# A minibinder against 2-amino-4-hydroxy-6-hydroxymethyldihydropteridine pyrophosphokinase from Saccharospirillaceae

Target sequence: MSHAWIALGSNLGDSGALLDEALEQIAQLPDSQLLASSARYRTAPIGGPEQPDYLNAACLIDTHLEPTELLQALQQIEQSAGRERHERWGPRTLDLDIIAIDNLLSTDPILTLPHPRAHQRAFVLYPLADLSPRPLIAGHNVQHWLDLVADQAIKRLPD

Starting binder: QDEDEEEYPYEFVAFLEFDLTVEKDGEEREADVSITIYKSKKDGNYTAIAFVEDDNGFENIEAEEFPDEEKEKSFKEFIKEAFEKAKEFVLNQ

Folding the sequences together gives this model.
Amino acid sequence: MSHAWIALGSNLGDSGALLDEALEQIAQLPDSQLLASSARYRTAPIGGPEQPDYLNAACLIDTHLEPTELLQALQQIEQSAGRERHERWGPRTLDLDIIAIDNLLSTDPILTLPHPRAHQRAFVLYPLADLSPRPLIAGHNVQHWLDLVADQAIKRLPD
Amino acid sequence: QDEDEEEYPYEFVAFLEFDLTVEKDGEEREADVSITIYKSKKDGNYTAIAFVEDDNGFENIEAEEFPDEEKEKSFKEFIKEAFEKAKEFVLNQ
């Protein structure tokens, strides 16, 4: 089994419900077990009035799925969440990103690990810091990177 | 936890970020290009990975491994190729 850290994000209407539903579907993935999930975090858009806030979280799973199988399963969850709203009331955006799988370095264009920009993003790093164990990102622990993004505004929501 | 950092098989060498502006049909398109560079603790070879990101997402556009003794020439060639591929990504959006 491998540890996989997954970032979750949504910036449309029912974002909390979308994240809850995504976590339930992740927990039911074949050959996998949800080990932990983070608090929810809100990020205000920079520089743009009238943009939706993002709601972010992260989770940790154990899985026997191959990395590309996990990616495909997560993409199906994203697609099911967005398809219904896209057809009637516009798209609901659910973003699921694999941040790391153990200490794997992958240069595959469809699945680069660790996620190449996670270390720059408070909205990824703060949820990851709620988890145990935590991933290494580019060879450093999450706290190392958090110290470098302290100027990014983010709000932890009550549980 | 700290032991996990010592067992990580790669050394983080650099993260480089560049702004890219490309003109398409009289409209300027913007993207971020980044390059991550690792060094293998096992054999000392470098891995360079280039990404392009815009409003629609990001994509790994180039990856290359090369030995330490050729790193300056290989980095220069890699950066040139990465920028050309990033332009193609933006133009094909």
């Amino acid at each position: 089994m491998s540890h996989a850290w997954i970032a979750l994000g949504s910036n449309l209407g029912d974002s909390g419900a979308l994240l809850d539903e995504a976590l339930e579907q992740i927990a039911q993935l074949p050959d996998s077990q949800l080990l932990a999930s983070s608090a929810r975090y809100r990020t205000a858009p920079i520089g743009g009035p009238e943009q939706p806030d993002y709601l972010n979280a992260a989770c940790l799973i154990d899985t026997h799925l191959e990395p590309t199988e996990l990616l495909q399963a997560l993409q199906q969850i994203e697609q099911s969440a967005g398809r219904e709203r896209h057809e009637r009331w516009g798209p609901r955006t659910l973003d699921l990103d694999i941040i790391a799988i153990d200490n794997l370095l992958s240069t595959d264009p469809i699945l680069t690990l660790p996620h190449p920009r996670a270390h720059q993003r408070a909205f990824v790093l703060y949820p990851l810091a709620d988890l145990s164990p935590r991933p290494l990102i580019a060879g450093h622990n999450v706290q190392h990177w958090l110290d470098l993004v302290a100027d990014q505004a983010i709000k932890r929501l009550p549980d | 936890q700290d032991e996990d950092e010592e067992e990580y098989p790669y050394e983080f060498v650099a993260f480089l970020e560049f702004d890219l502006t490309v003109e398409k049909d009289g409209e300027e398109r913007e993207a971020d290009v980044s390059i991550t560079i690792y060094k293998s603790k096992k054999d000392g070879n470098y891995t360079a990975i280039a990404f392009v990101e815009d409003d629609n997402g990001f994509e790994n556009i180039e990856a290359e491994e090369f030995p330490d003794e050729e790193k300056e020439k290989s980095f220069k060639e890699f950066i040139k190729e990465a920028f050309e591929k990033a332009k193609e990504f933006v133009l094909n959006q």

All structures and shifts in binding described here are computed predictions, not measurements.

## The first helix and the sheet

The first mutant changes the binder's glutamate 5 to glutamine, tyrosine 10 to phenylalanine, phenylalanine 15 to tryptophan and phenylalanine 51 to tyrosine. Glu5, in the first helix, rests on target His140 and hydrogen-bonds to Asn141. In the sheet, Tyr10 meets target Leu105, Phe15 meets His119 and Gln120, and Phe51 meets Thr112 and Pro116. In this model, the changes appear to leave the binder far worse at binding than the starting design, which remains the running best. No reliable pose emerges, so the cause cannot be traced.

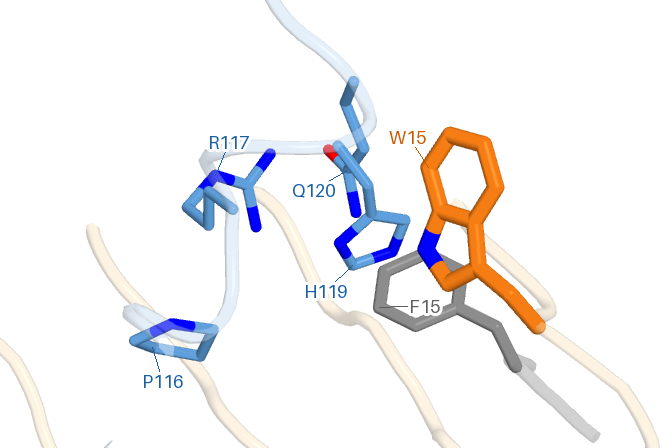
Phenylalanine 15 to tryptophan near target His119 and Gln120, with the old side chain gray, the new one orange and target residues blue. Dashes in these pictures mark polar contacts in a single prediction; only those that persist from model to model count as bonds in the text.

Next come glutamate 5 to aspartate, shortening the partner of target Asn141, and alanine 63 to proline, where strand 4 meets target Thr107. The predicted verdict is strongly unfavorable, and both are dropped. The binder's placement is uncertain. Aspartate may fall short, or proline, lacking an amide hydrogen, may disrupt the strand.

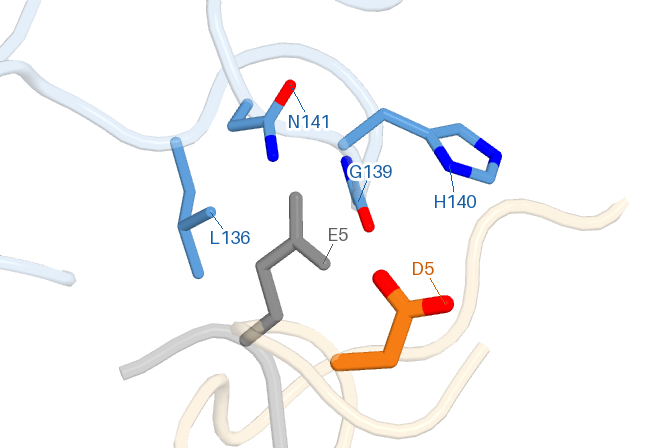
Glutamate 5 to aspartate beside target His140 and Asn141.

Another mutant combines glutamate 5 to proline, glutamate 17 to histidine and phenylalanine 58 to methionine. Glu17 forms a salt bridge with target Arg117 and a hydrogen bond with Gln120, while Phe58 lies against target His115 and Pro116. According to the structural model, the set decreases binding, so it is discarded. Met58 keeps the packing, but Pro5 only grazes target Gly139 and His17 only grazes Arg117. Losing both glutamates' polar bonds is the likely cost.

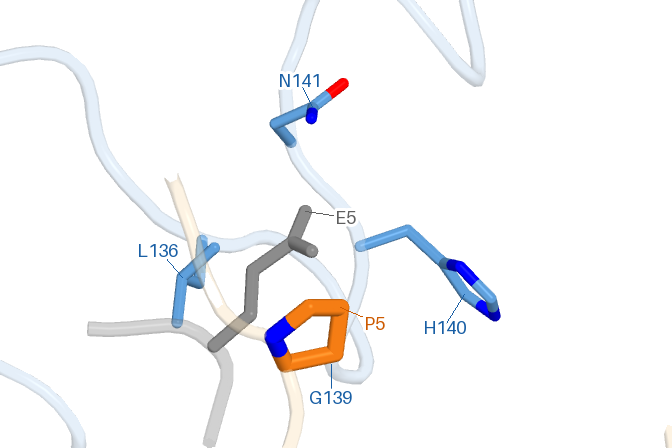
Glutamate 5 to proline near target Gly139, His140 and Asn141.

## The target loop from Thr107 to Arg117

Threonine 47 to isoleucine and phenylalanine 51 to valine in strand 3 accompany asparagine 60 to glutamine in strand 4. Thr47 brushes target Thr107, and Phe51 covers target Thr112 and Pro116. Asn60 rests on target Pro109 and hydrogen-bonds to Thr112 and the Thr107 backbone. Following these changes, predicted binding is enhanced, and this becomes the running best. Gln60 keeps those contacts and adds packing on target Thr107, Val51 retains only Pro116, and Ile47 skims Leu105 and Thr107. A longer amide beside a smaller hydrophobic residue may fit this loop better, though no change is isolated.

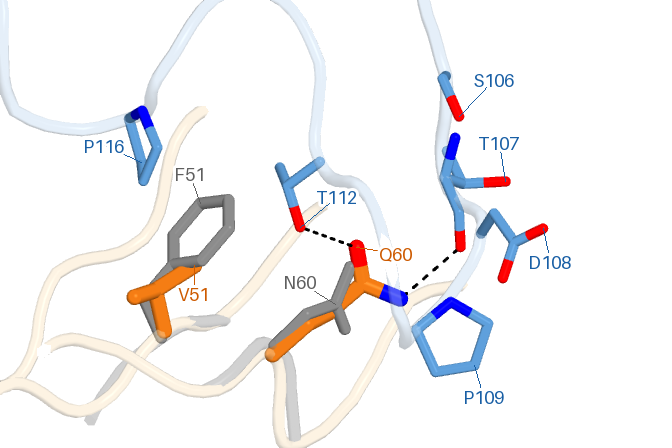
Asparagine 60 to glutamine and phenylalanine 51 to valine against target Thr107, Pro109, Thr112 and Pro116.

The next changes are aspartate 2 to threonine and aspartate 32 to serine. Asp2 lightly touches target Asn141, and the backbone of Asp32, in strand 2, hydrogen-bonds to target Arg117. In this model, the pair appears to improve binding, and both are carried forward. Thr2 has no lasting contact, but Ser32 adds a side-chain bond to target Arg117, and binder Asp55 gains a salt bridge with target Arg88. The small hydroxyl may suit an arginine already served by binder Glu17 and Glu53.

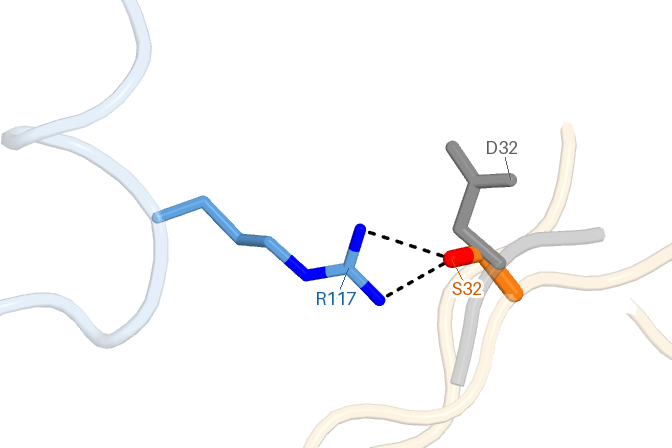
Aspartate 32 to serine beside target Arg117.

Aspartate 54 to valine is then paired with glutamine 60 to leucine. Asp54 grazes target Trp89, while Gln60 bonds to target Thr107 and Thr112. The computed verdict is unfavorable, and the running best stands. Val54 makes no stable contact, Leu60 keeps only target Pro109, and binder Asp55 switches from target Arg88 to Arg92. Leucine's side chain cannot hydrogen-bond, which probably matters against this polar loop.

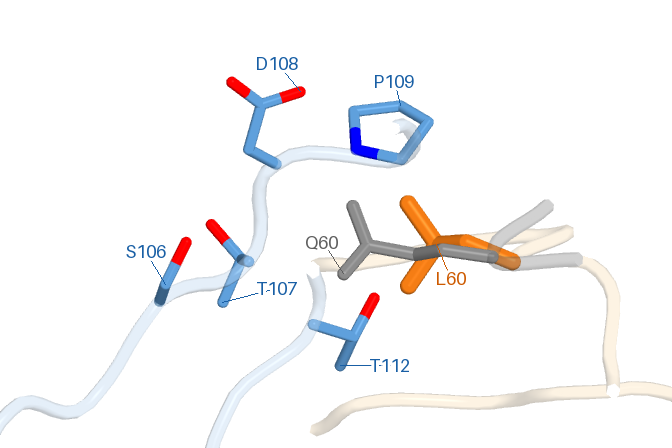
Glutamine 60 to leucine near target Thr107, Pro109 and Thr112.

The following mutant has phenylalanine 15 to histidine, serine 34 to glycine and alanine 63 to valine. The old residues respectively pack against target His119 and Gln120, hydrogen-bond to Arg117, and touch Thr107. According to the structural model, binding decreases sharply, and none is kept. His15 still meets target His119 and bonds to Gln120, and Val63 still meets Thr107. Gly34, however, loses the Arg117 bond, and binder Asp55 loses its hold on target Arg85 and Arg88. Glycine may both remove an anchor and loosen the strand.

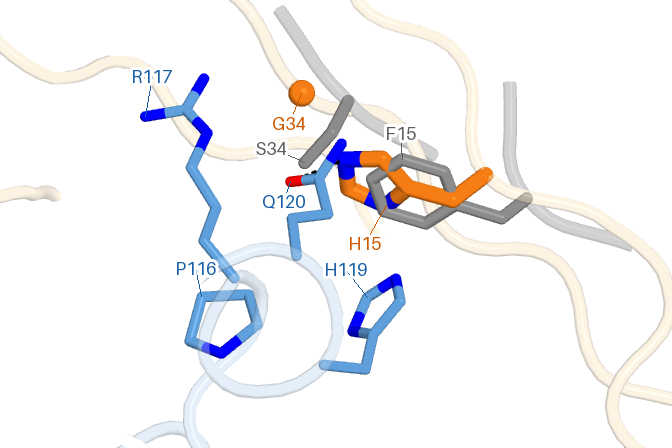
Phenylalanine 15 to histidine and serine 34 to glycine around target Arg117, His119 and Gln120.

Valine 51 to phenylalanine restores the ring at a position touching target Pro116, alongside glutamate 62 to tyrosine, which has no regular partner. Following the pair, modelled binding is reduced, so both are dropped. Phe51 regains target Thr112 and Tyr62 finds no partner, while binder Glu17 loses its salt bridge and Ser32 its hydrogen bonds to target Arg117. The ring may shift the sheet, buying packing at the expense of polar bonds.

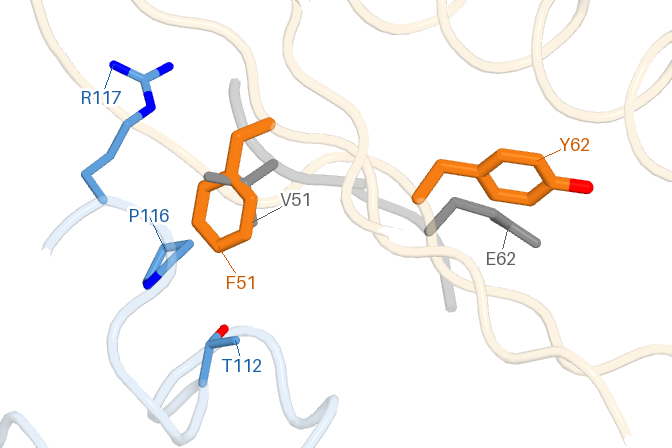
Valine 51 to phenylalanine and glutamate 62 to tyrosine, with target Thr112, Pro116 and Arg117.

## Contacts at target His140, Gln120 and Arg117

This mutant joins glutamate 5 to valine, phenylalanine 15 to tyrosine and asparagine 56 to valine. Glu5 holds target His140 and the Asn141 backbone, Phe15 lies on target His119 and Gln120, and Asn56, in a loop, brushes target Arg85 and Arg92. In this model, the binder appears much worse at binding, and the set is rejected. Val5 loses its contacts and Val56 only skims target Arg88 and Arg92. Tyr15 preserves the packing, but binder Glu17 no longer bonds to target Gln120. The missing polar bonds plausibly contribute.

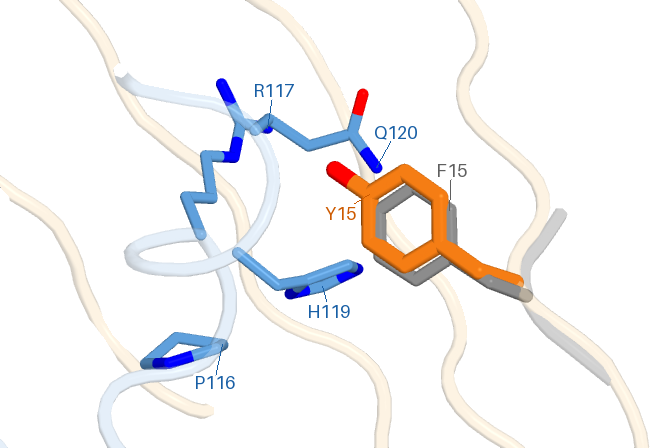
Phenylalanine 15 to tyrosine beside target His119 and Gln120.

Glutamate 5 to glycine comes with isoleucine 47 to methionine and glutamate 53 to isoleucine. Glu5 holds target His140 and Asn141, Ile47 now rests on target Leu105, and Glu53 forms salt bridges with target Arg117 and Arg121. The predicted verdict is heavily unfavorable, leaving the running best in place. No dependable pose is found. Removing two engaged carboxylates is a reasonable suspect, since neither replacement can pair with a charge.

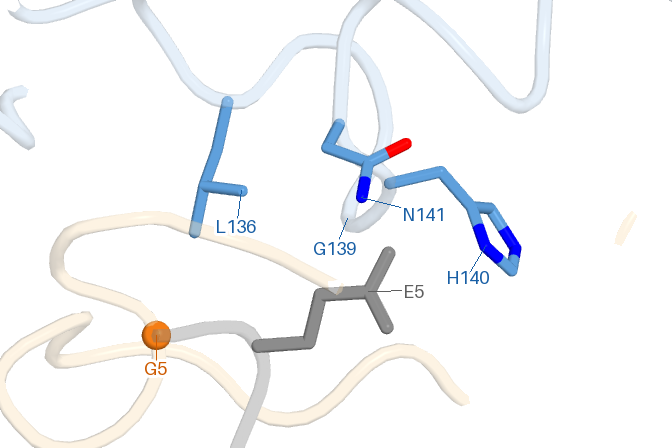
Glutamate 5 to glycine near target His140 and Asn141.

Next are valine 22 to isoleucine, away from the target, and phenylalanine 58 to leucine, where the ring meets target His115 and Pro116. According to the structural model, the pair increases binding, and both join the running best. Ile22 stays out of contact, Leu58 lies against target Pro116 and Arg117, and binder Glu53 gains packing on that arginine. Leucine may fit more snugly, although the picture is mixed: the Ser34 bond to target Arg117 and the Asp55 bridge to target Arg88 disappear.

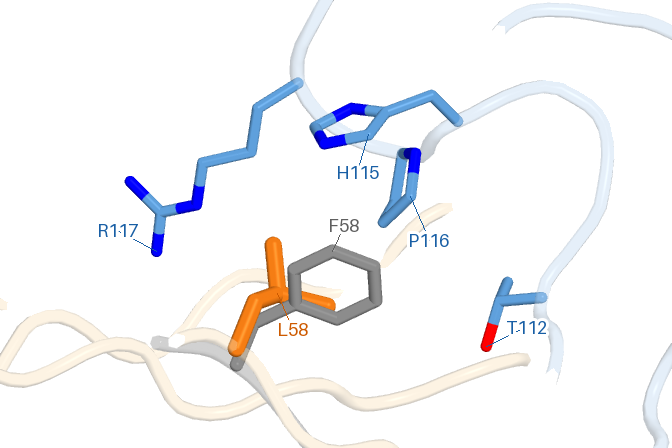
Phenylalanine 58 to leucine near target His115, Pro116 and Arg117.

Tyrosine 10 to arginine, glutamate 27 to isoleucine, serine 32 to threonine and glutamate 53 to aspartate arrive together. Tyr10 covers target Leu105, Glu27 has no partner, Ser32 bonds to target Arg117, and Glu53 bridges target Arg117 and Arg121. Following these changes, predicted binding is greatly reduced, and all are discarded. Without a trustworthy pose, the reasons are conjecture: arginine is a poor match for leucine, and aspartate may not reach both target arginines.

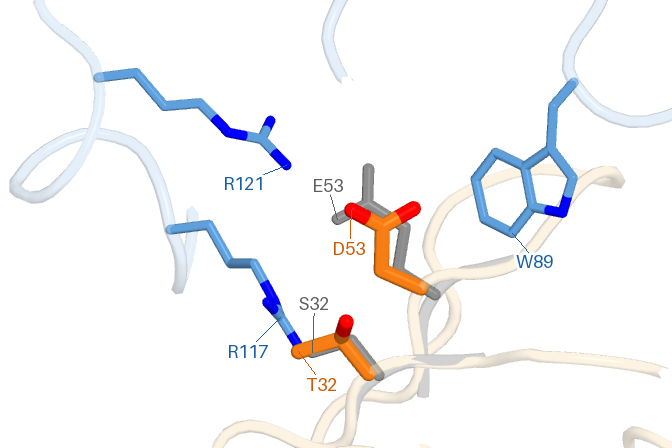
Glutamate 53 to aspartate and serine 32 to threonine, laid onto the earlier design's pose near target Arg117 and Arg121.

## The rim and positions beyond it

This mutant carries aspartate 4 to glutamate, serine 40 to aspartate, glutamate 59 to lysine and glutamate 64 to leucine. Only Asp4 reaches the target, brushing Leu136. In this model, the set appears to leave the binder better at binding, and it becomes the running best. The new residues add no contacts, but binder Ser34 recovers its bond to target Arg117, and Gln60 gains one to the target Asp108 backbone. Any benefit seems indirect, perhaps through how the sheet sits.

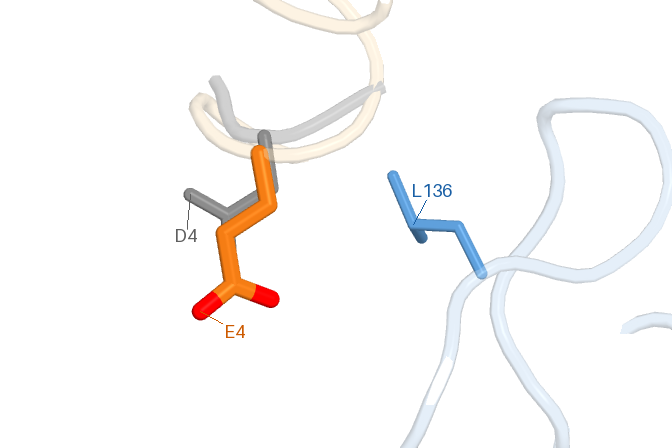
Aspartate 4 to glutamate beside target Leu136.

Asparagine 56 to lysine and glutamine 60 to asparagine are combined with phenylalanine 75 to isoleucine and alanine 86 to glycine in the second helix. Only Gln60 has steady partners: target Thr107, Asp108, Pro109 and Thr112. The computed verdict is unfavorable, so none is retained. Asn60 still bonds to the target Thr107 backbone and gains a backbone bond with Pro109, but loses the bonds to Asp108 and Thr112. Lys56 grazes target Arg83 and Arg85. Shorter reach, nearby like charges or weaker helix packing could each contribute.

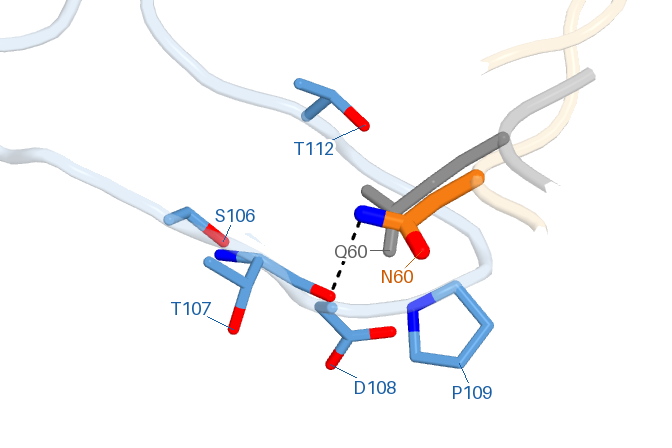
Glutamine 60 to asparagine near target Thr107, Asp108, Pro109 and Thr112.

Arginine 29 to glutamate, alanine 31 to leucine and lysine 80 to glutamate all alter positions without steady target contact. According to the structural model, binding is essentially unaffected, and the running best stays. Glu29 forms a salt bridge with target Arg88, perhaps too exposed to solvent to add much.

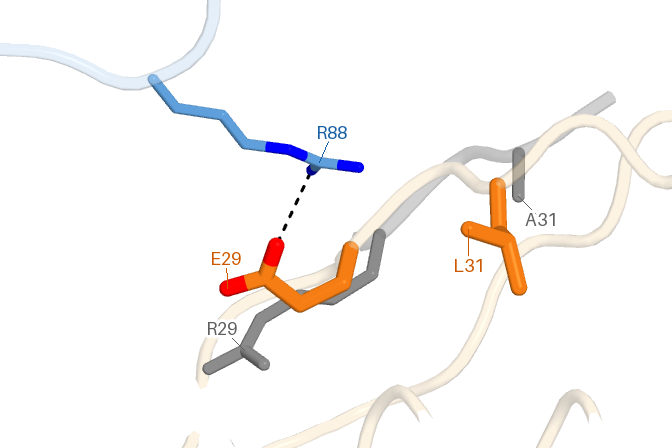
Arginine 29 to glutamate and alanine 31 to leucine near target Arg88.

Alanine 50 to glycine and aspartate 54 to asparagine, both in strand 3, come with aspartate 68 to glutamate in a loop. None has a regular target partner. Following these changes, modelled binding is sharply reduced, and they are dropped. The new residues make no steady contact either, yet binder Ser32 and Ser34 each lose a bond to target Arg117, and Leu58 leaves target Pro116. Glycine may destabilize the strand supporting these contacts.

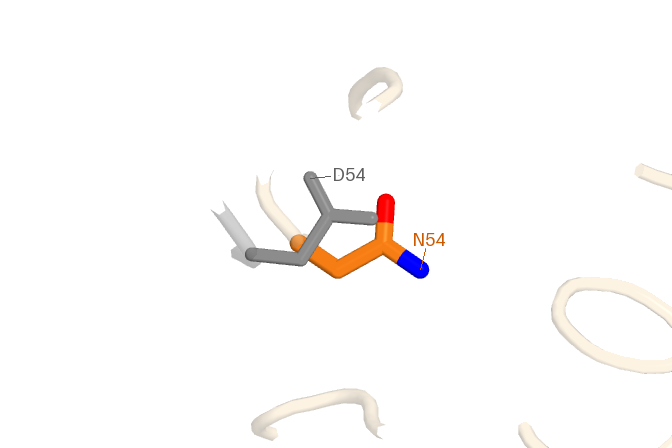
Aspartate 54 to asparagine, with no target residue close enough to draw.

Glutamate 7 to asparagine and alanine 86 to glycine alter one noncontacting position in each helix. In this model, the binder appears no better or worse at binding, and neither is adopted. Both remain off the interface, which suggests Gly86 alone does not explain the earlier loss in the Asn60 mutant.

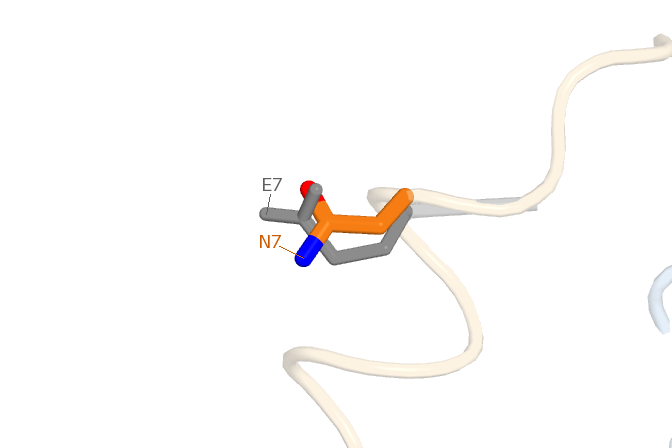
Glutamate 7 to asparagine, with no target residue in range.

Glutamate 27 to lysine and isoleucine 35 to valine change two strand 2 residues with no steady partners. The predicted verdict is neutral, and the running best is unchanged. Neither gains a contact, probably explaining the tolerance.

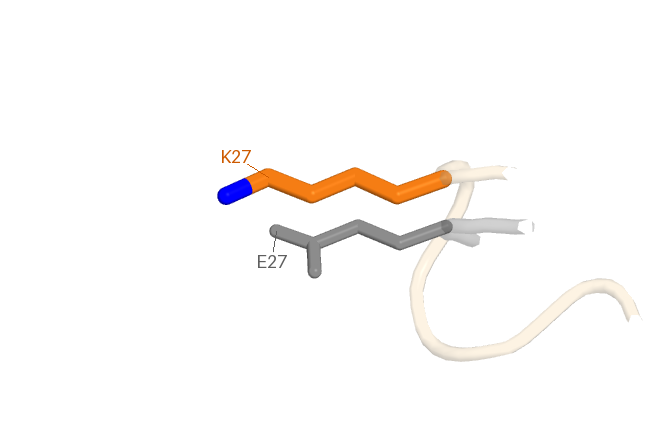
Glutamate 27 to lysine, with no target residue nearby.

## The assembled interface

The best design is the mutant that introduced Glu4, Asp40, Lys59 and Leu64, and it inherits Thr2, Ile22, Ser32, Ile47, Val51, Leu58 and Gln60. It has a confidently modelled interface and is predicted to bind far better than the start.

Best design: QTEEEEEYPYEFVAFLEFDLTIEKDGEEREASVSITIYKDKKDGNYIAIAVVEDDNGLKQIEALEFPDEEKEKSFKEFIKEAFEKAKEFVLNQ

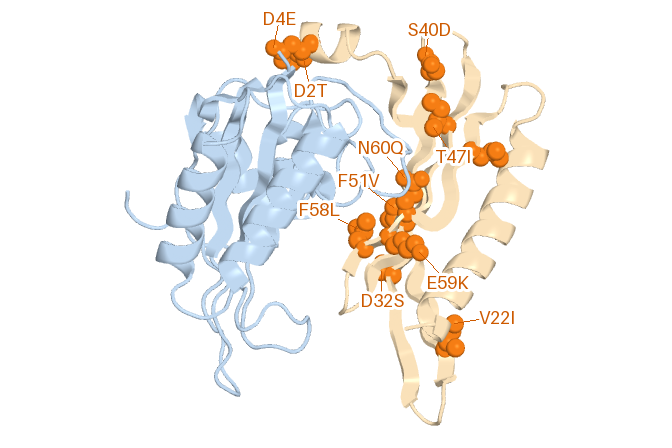
The whole final complex, with the target pale blue, the binder pale orange and side chains that differ from the start as orange spheres.

The predictions favor surrounding target Arg117 with glutamates at binder positions 17 and 53 and serines at 32 and 34, with the glutamates also reaching target Gln120 and Arg121. Along the target loop from Thr107 to Thr112, they favor glutamine's long amide at binder position 60, with Ile49 and Ala63 against target Thr107. Over target Pro116, they favor modest aliphatic side chains, the binder's Val51 and Leu58.

Aromatics supply much of the remaining packing: binder Phe15 on target His119 and Gln120, and binder Tyr8, Tyr10, Phe12 and Tyr38 across target Leu105, Leu136, Ala138 and Trp145. Binder Glu5 holds target His140 and Asn141. Every mutant replacing binder Glu5, Phe15 or Glu53 is predicted to bind worse, although always with other changes present.

The predictions also argue against shortening or removing the polar side chain at binder position 60, restoring a ring at 51, or putting glycine or proline into the contacting strands. They favor preserving the bonds to target Arg117 over adding a salt bridge at the rim.